# A nanobody against the Spirulina MntA antitoxin

The starting design is a 112-residue nanobody that lies across helices and strands of its target, using CDR2, CDR3 and part of its framework. That target is the MntA family adenylyltransferase antitoxin of a type VII toxin-antitoxin system from Spirulina. All structures and binding outcomes here are computed, not measured.

Target sequence: MIHPIAPNSAILQELPYLKMLILFGSRAKGNPHVNSDWDFAVLYDHELYEQMIQKAQSWEFLKIYMVFSDYFQIPSEKIDIVELERCPPLLAYQIAEYGKLLYEEESGLFEKFRQQVVMSEQELLEERKILRDSLESFLQKRGV

Starting nanobody: EVQLVESGGGLVQAGGSLRLSCVASGITIGNGLMAWYRQPPGNERDWVATIAKYGTKYADSVKGRFTVSRDNAKNTLYLQMNSLEPEDTATYYCWDFRIDIWGQGTLVTVSS

Computed backbone of the complex, before any changes:
Amino acid sequence: MIHPIAPNSAILQELPYLKMLILFGSRAKGNPHVNSDWDFAVLYDHELYEQMIQKAQSWEFLKIYMVFSDYFQIPSEKIDIVELERCPPLLAYQIAEYGKLLYEEESGLFEKFRQQVVMSEQELLEERKILRDSLESFLQKRGV
Amino acid sequence: EVQLVESGGGLVQAGGSLRLSCVASGITIGNGLMAWYRQPPGNERDWVATIAKYGTKYADSVKGRFTVSRDNAKNTLYLQMNSLEPEDTATYYCWDFRIDIWGQGTLVTVSS
């Protein structure tokens, strides 16, 4: 069972750039298989995170997986991490709608994320239509 | 047995391009966390690039010049290296986080 991160926990000390942590995917929806991955979405202090990644020559990136593995008692190879700043719109919507908040550095960060990702039903359908029309146009030009 | 086999190295002029391949056998690379490292002559291994399910990261020294990718149908990890510089001379290794294994390496030599 996954619980929200307690204040002053070691995980926050090891990952000082962590601003928000959200569980999403099948584990958050409550219908996982025993072999399902653990999908986490993160918001980082961008400047601090990038500095630490470069200094540690990627070992900081791998350290994140190991720190999550140790804290949550999940095999590290079952952990997947998406950075919210680089998250595709449809995935961001699913995280905002169905994700379970595990940590936010300041009250209201998750709600701010949800508001920034808010897509009206009409906007979401229009984005899907634009993508579909672009693909269909591309395929028609190639005789598909 | 599980193996990672790098290839595509060789001698190339500065400004040139190479594409390295890392073919996996005994394991499906899928969306697994994998990386490229390089070891310049007489030096420690340096990180080059990482690929994960949801993104990629690059060392500052190669950012904008190198691209990591994979083709799951061929069970192969790639490193596309453009605008090569003499400082890129190294043996390049691929690495898989899930099973903590390395390939044997492929030598890249960039001449002026």

Numbering is sequential along each chain, with no antibody scheme. In CDR2, binder Y54 rests on target strand residues, while K53 and K57 form salt bridges to nearby acids. In CDR3, binder W95 and F97 lean on the helix carrying target L62. Mutations always refer to the binder, and each mutant is built on and compared with the incumbent, the best design so far.

## The CDR2 turn and the CDR3 edge

The first mutant combines Y54H, G55K, A59I and W95Y. Binder Y54 packs against target F24, D80, I81, V82 and L91 and hydrogen-bonds to D39. Binder G55 has no steady partner, A59 grazes target Q54, and W95 touches target L62. Computed binding goes down sharply, and no reliable pose emerges. Shrinking the well-packed tyrosine is a plausible cause, but the four mutations cannot be separated.

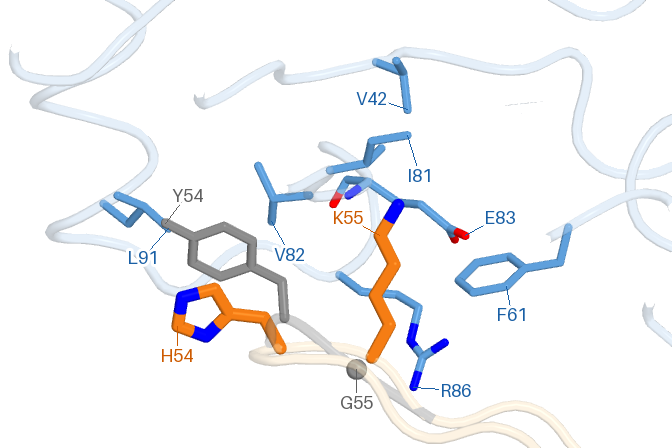
Y54H and G55K laid onto the earlier pose near target I81, V82, E83 and L91, with old side chains gray, new ones orange and target residues blue. The close-ups each come from a single predicted structure, whose polar contacts are dashed; some don't hold up in repeat predictions, and the text doesn't count them.

F97H replaces a ring that sits against target L62, M66 and S76. Predicted binding is essentially unchanged, so the incumbent stays. Histidine loses target M66 but hydrogen-bonds to S76 and the E77 backbone, apparently an even trade of hydrophobic for polar contact.

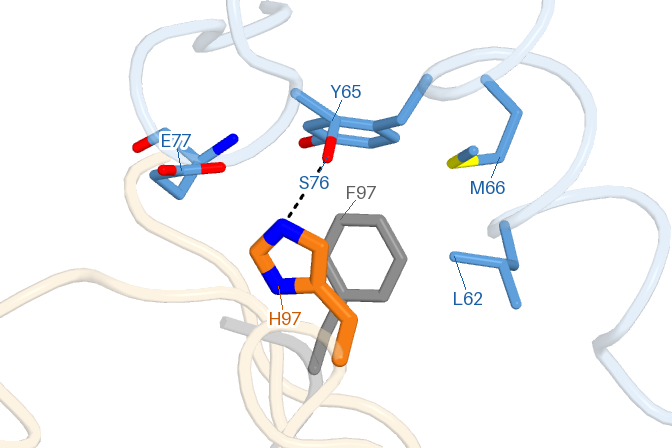
F97H beside target L62, M66, S76 and E77.

Next come G55N, Y58N, F97L and R98Y. Binder G55 is free, Y58 makes a backbone hydrogen bond to target Q54, F97 sits as before, and R98 touches target E77. The calculation favors this mutant, which becomes the incumbent. N55 hydrogen-bonds to target E83, and N58 keeps the backbone bond. L97 meets target S58 and L62, while Y98 spreads over target L62, Y65, S76 and E77. The added polar bond and broader packing could both help.

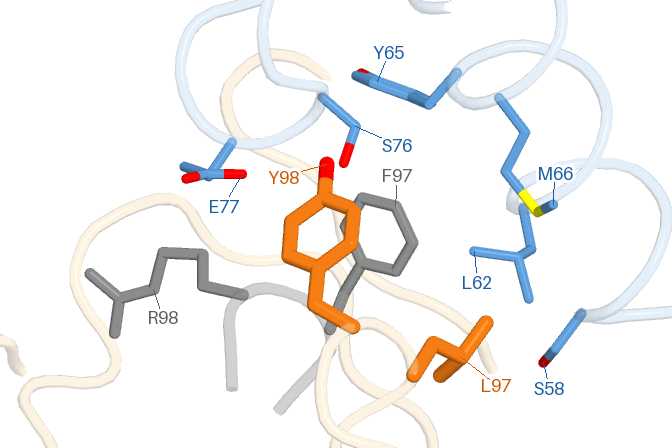
R98Y and F97L among target S58, L62, Y65, S76 and E77.

## CDR2 between target E83 and Q54

N55G and N58Y revert the residues bonded to target E83 and Q54, respectively. The pair is predicted to impair binding severely, leaving the pose uncertain. Evidently the CDR3 mutations cannot carry the previous gain alone, and the lost asparagine bond to target E83 may be why.

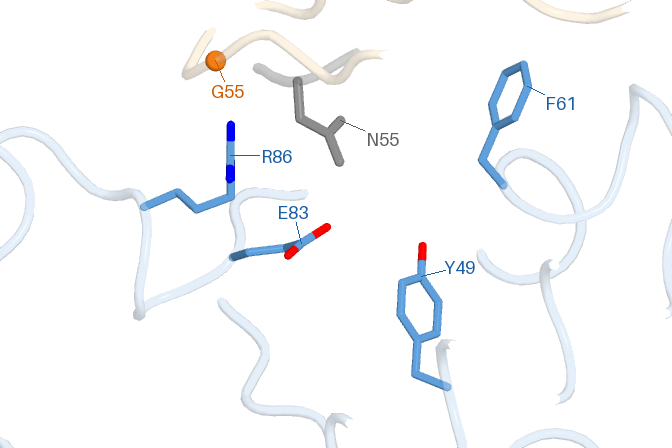
N55G near target F61, E83 and R86.

A59F puts a large ring where alanine only brushes target Q54. This mutant is predicted to bind far more weakly, with no dependable placement. The old contacts do not explain the loss.

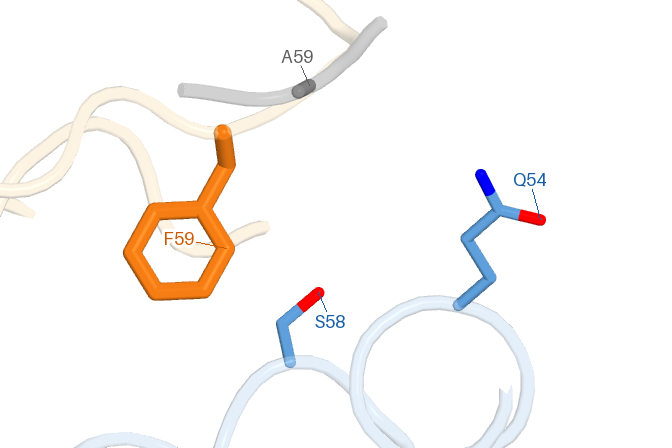
A59F next to target Q54 and S58.

Y54L, N55V, T56N and L97G arrive together. In this incumbent, Y54 covers target D80, I81 and V82, N55 bonds to target E83, T56 is free, and L97 touches target S58 and L62. The calculation strongly disfavors the set and finds no convincing pose. Stripping contacts from both loops at once probably costs too much.

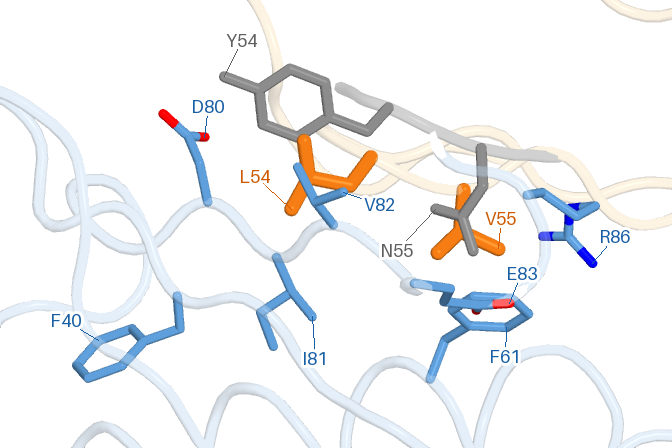
Y54L and N55V laid onto the earlier pose, near target D80, I81, V82 and E83.

A59F is now paired with Y98R, changing the alanine beside target Q54 and the tyrosine on target L62, Y65, S76 and E77. Computed binding goes up, and both mutations are carried forward. F59 packs against target Q54 and A56, while R98 touches only target E77. Elsewhere, binder A35 and Y37 gain contact with target F61, and Y37 also reaches target W59. Since A59F alone fared badly, restoring arginine may let the binder settle into a position that accommodates the ring.

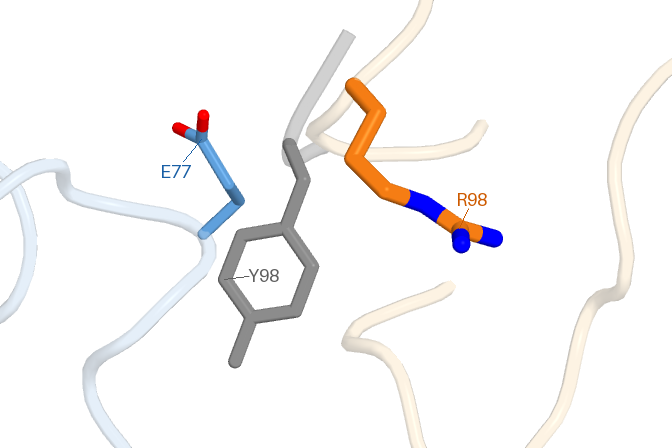
Y98R beside target E77, with the old binder laid onto the new pose.

N58Y alone changes a residue that holds target Q54 through its backbone. It is predicted to boost binding and joins the incumbent. Tyrosine keeps that bond and adds no contact, while binder N55 switches from target E83 to the backbone of I81. The benefit may be indirect, through loop shape. The result also points toward N55G in the earlier double reversion, although the background differs.

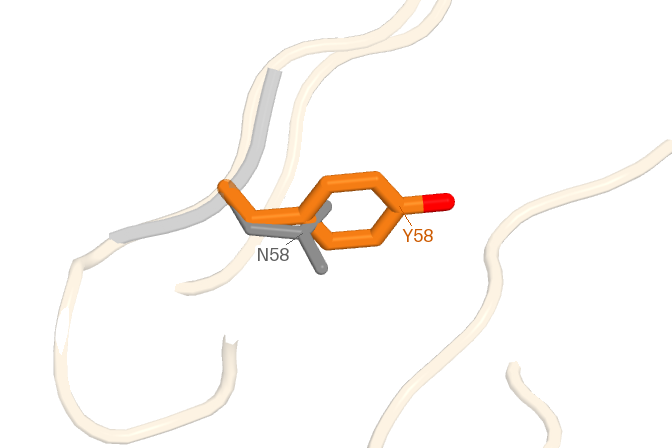
N58Y, with no target residue close enough to be drawn.

## Around binder K57

K57A comes with I99N. Binder K57 lies along target Y49 and I53 and forms a salt bridge with E83, despite the like charge of target R86 nearby. Binder I99 has no lasting contact. The mutant is predicted to diminish binding. A57 touches only target F61, N99 remains free, and binder A35 and Y37 lose that same target ring. Removing lysine's charge and long aliphatic stem is the likelier cause.

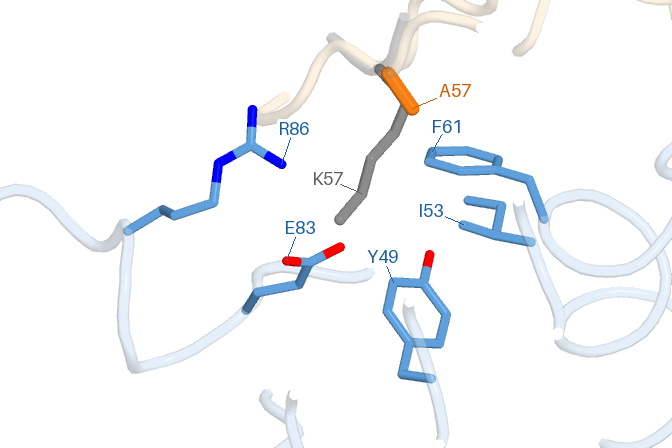
K57A among target Y49, I53, F61, E83 and R86.

K57T, Y58V, F59Q and W95M alter that lysine, the two aromatics at target Q54, and the tryptophan on target W59, F61 and L62. Computed binding drops steeply. T57 touches target F61, V58 and Q59 have no steady partners, and M95 retains only target W59. The smaller side chains seem to leave both helical patches poorly covered.

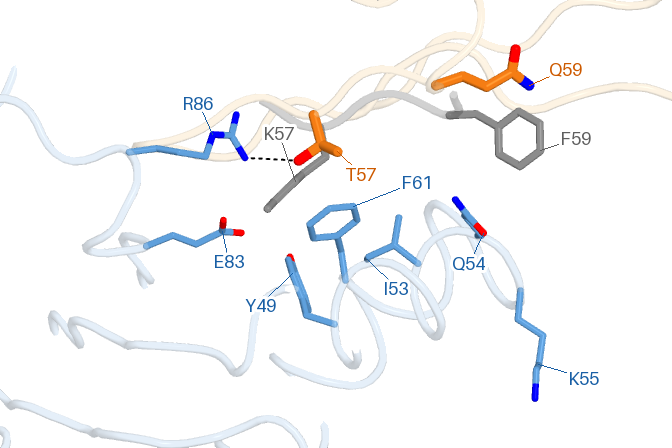
K57T and F59Q near target Y49, I53, Q54 and E83.

## The CDR2 tip and its neighbors

Another mutant carries K53R, Y54M, N55V and F59T. Binder K53 pairs with target D80, Y54 occupies its original site, N55 bonds to the target I81 backbone, and F59 covers target Q54 and A56. The combination is heavily disfavored by the calculation, and its pose is unresolved. Arginine preserves the charge, so suspicion falls more on the lost rings and hydrogen-bonding groups.

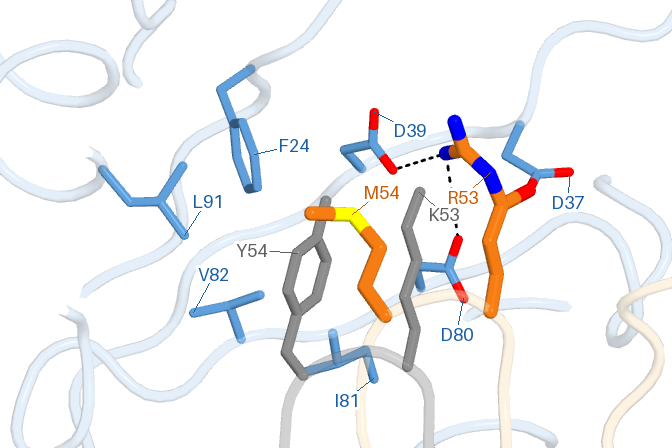
Y54M and K53R near target F24, D39, D80, I81 and V82.

Y54S changes only the tyrosine that packs on target F24, D80, I81, V82 and L91 and bonds to D39. It is predicted to impair binding greatly. Serine hydrogen-bonds to target D80 but gives up the packing, and binder K53 shifts its salt bridge from target D80 to D37. The site appears to need a large ring with a polar tip, consistent with the histidine, leucine and methionine mutants.

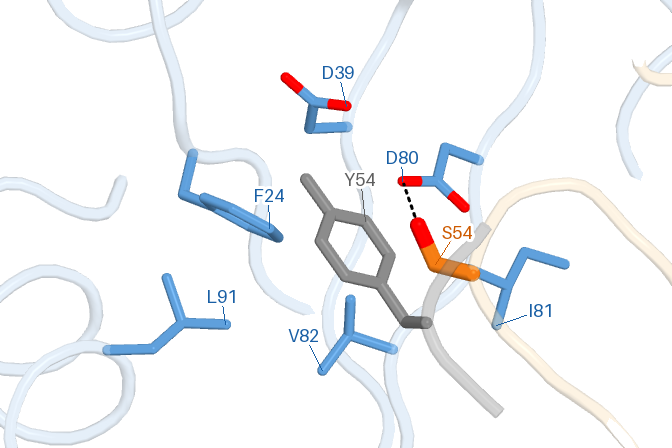
Y54S amid target F24, D39, D80, I81, V82 and L91.

A52S and R98E change an alanine that skims target Y65 and the arginine against target E77. Much weaker binding is predicted, with no trustworthy pose. Repulsion between the new glutamate and target E77 is a reasonable explanation, though the serine may contribute.

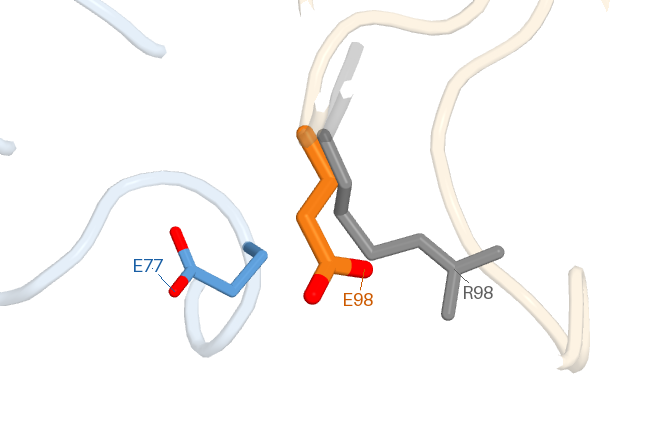
R98E beside target E77.

A52V and Y58E change the same alanine and the tyrosine whose backbone holds target Q54. Computed binding falls a long way, and the binder finds no settled position. Branched valine might crowd a tight spot, or glutamate might disturb the loop.

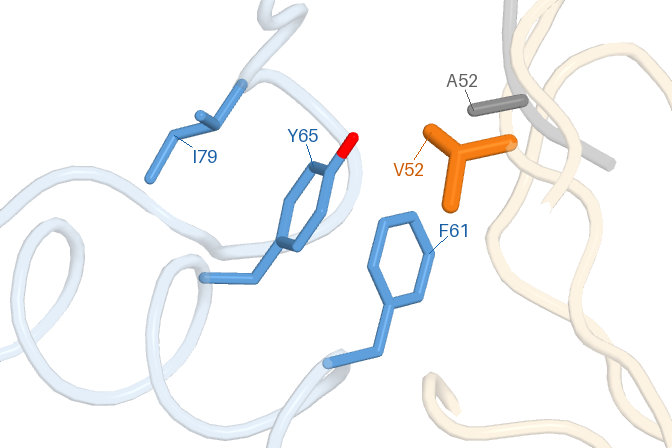
A52V near target F61, Y65 and I79.

## The flanks of target F61

L33I, T56D, K57L and F59H are tested together. Binder L33 touches target F61 and Y65, T56 is free, K57 bridges to target E83, and F59 covers target Q54 and A56. The set is predicted to diminish binding substantially. I33 keeps only target Y65, L57 moves to target F61, and H59 to target Q57. D56 gains a salt bridge to target R86, apparently too little to offset the lost packing and lysine charge.

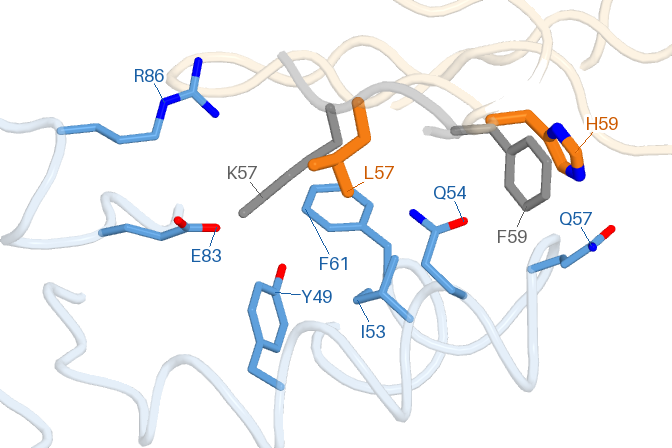
K57L and F59H near target I53, Q54, Q57, F61 and E83.

N55M and W95I replace the asparagine bonded to the target I81 backbone and the tryptophan spanning target W59, F61 and L62. This mutant is predicted to bind more weakly. M55 packs on target F61 without the hydrogen bond, I95 reaches only target W59, and binder A35 and Y37 lose target F61. Isoleucine is probably too small to hold this aromatic cluster together.

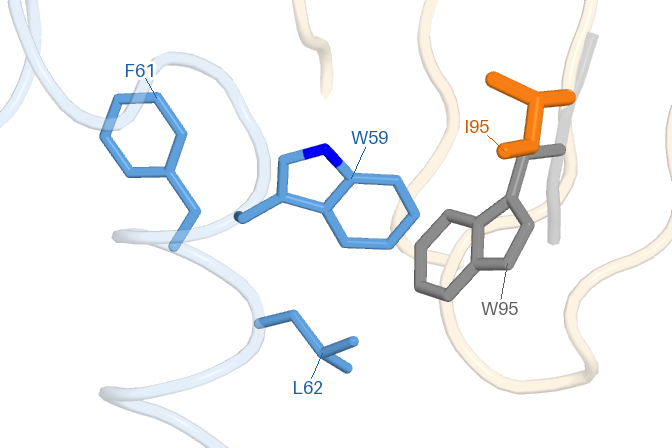
W95I against target W59, F61 and L62.

N55R alone swaps out that backbone-bonded asparagine. The calculation disfavors it by a wide margin and gives no firm pose. Although target E83 offers an opposite charge, arginine may be too long here and could be repelled by target R86.

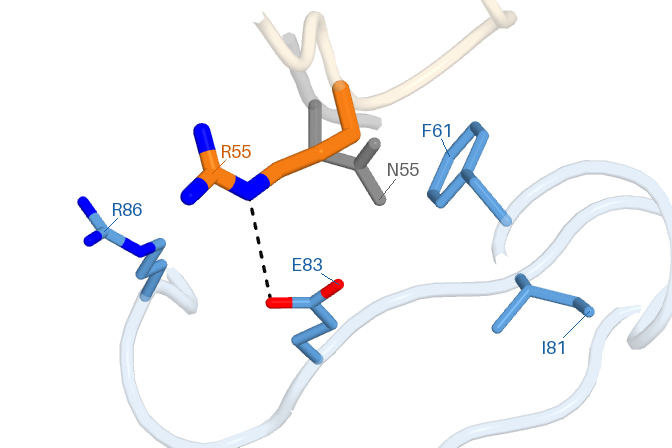
N55R near target F61, I81, E83 and R86.

## What the target wants

The best design overall is the incumbent established by N58Y. With positions 58 and 98 reverted, it differs from the start by G55N, A59F and F97L. It is predicted to bind far more tightly than the start, with a confidently modelled interface.

Final nanobody: EVQLVESGGGLVQAGGSLRLSCVASGITIGNGLMAWYRQPPGNERDWVATIAKYNTKYFDSVKGRFTVSRDNAKNTLYLQMNSLEPEDTATYYCWDLRIDIWGQGTLVTVSS

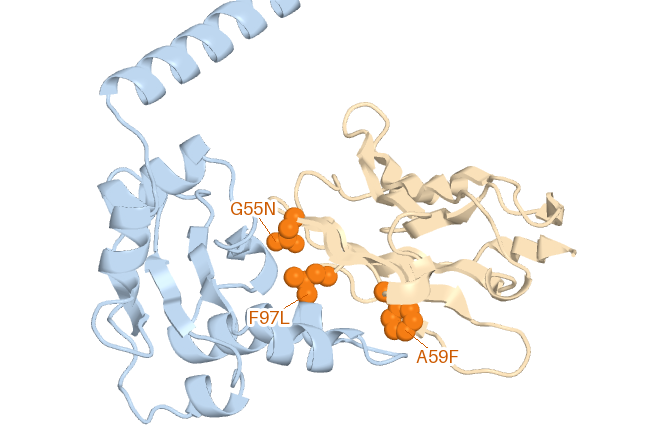
The final complex, with the target pale blue, the binder pale orange and side chains that differ from the start as orange spheres.

At the target's strands, the predictions favor binder Y54 for packing and its bond to target D39, with a compact, polar N55 beside it. These two have direct support from single mutations. Binder K53 and K57 supply positive charge for target D80 and E83.

On the helical side, the predictions favor broad hydrophobic coverage of target W59, F61 and L62, shared by binder W95, L33, Y37 and W47. Binder Y58 and F59 suit the stretch at target Q54, though F59 is favored only alongside R98. Position 97 is more forgiving, accommodating phenylalanine, histidine or leucine.

The calculations argue against shrinking binder Y54 or lengthening N55 to arginine. Combined mutants also suggest avoiding a smaller residue at 95, a neutral one at 57, anything beyond alanine at 52, and an acid facing target E77.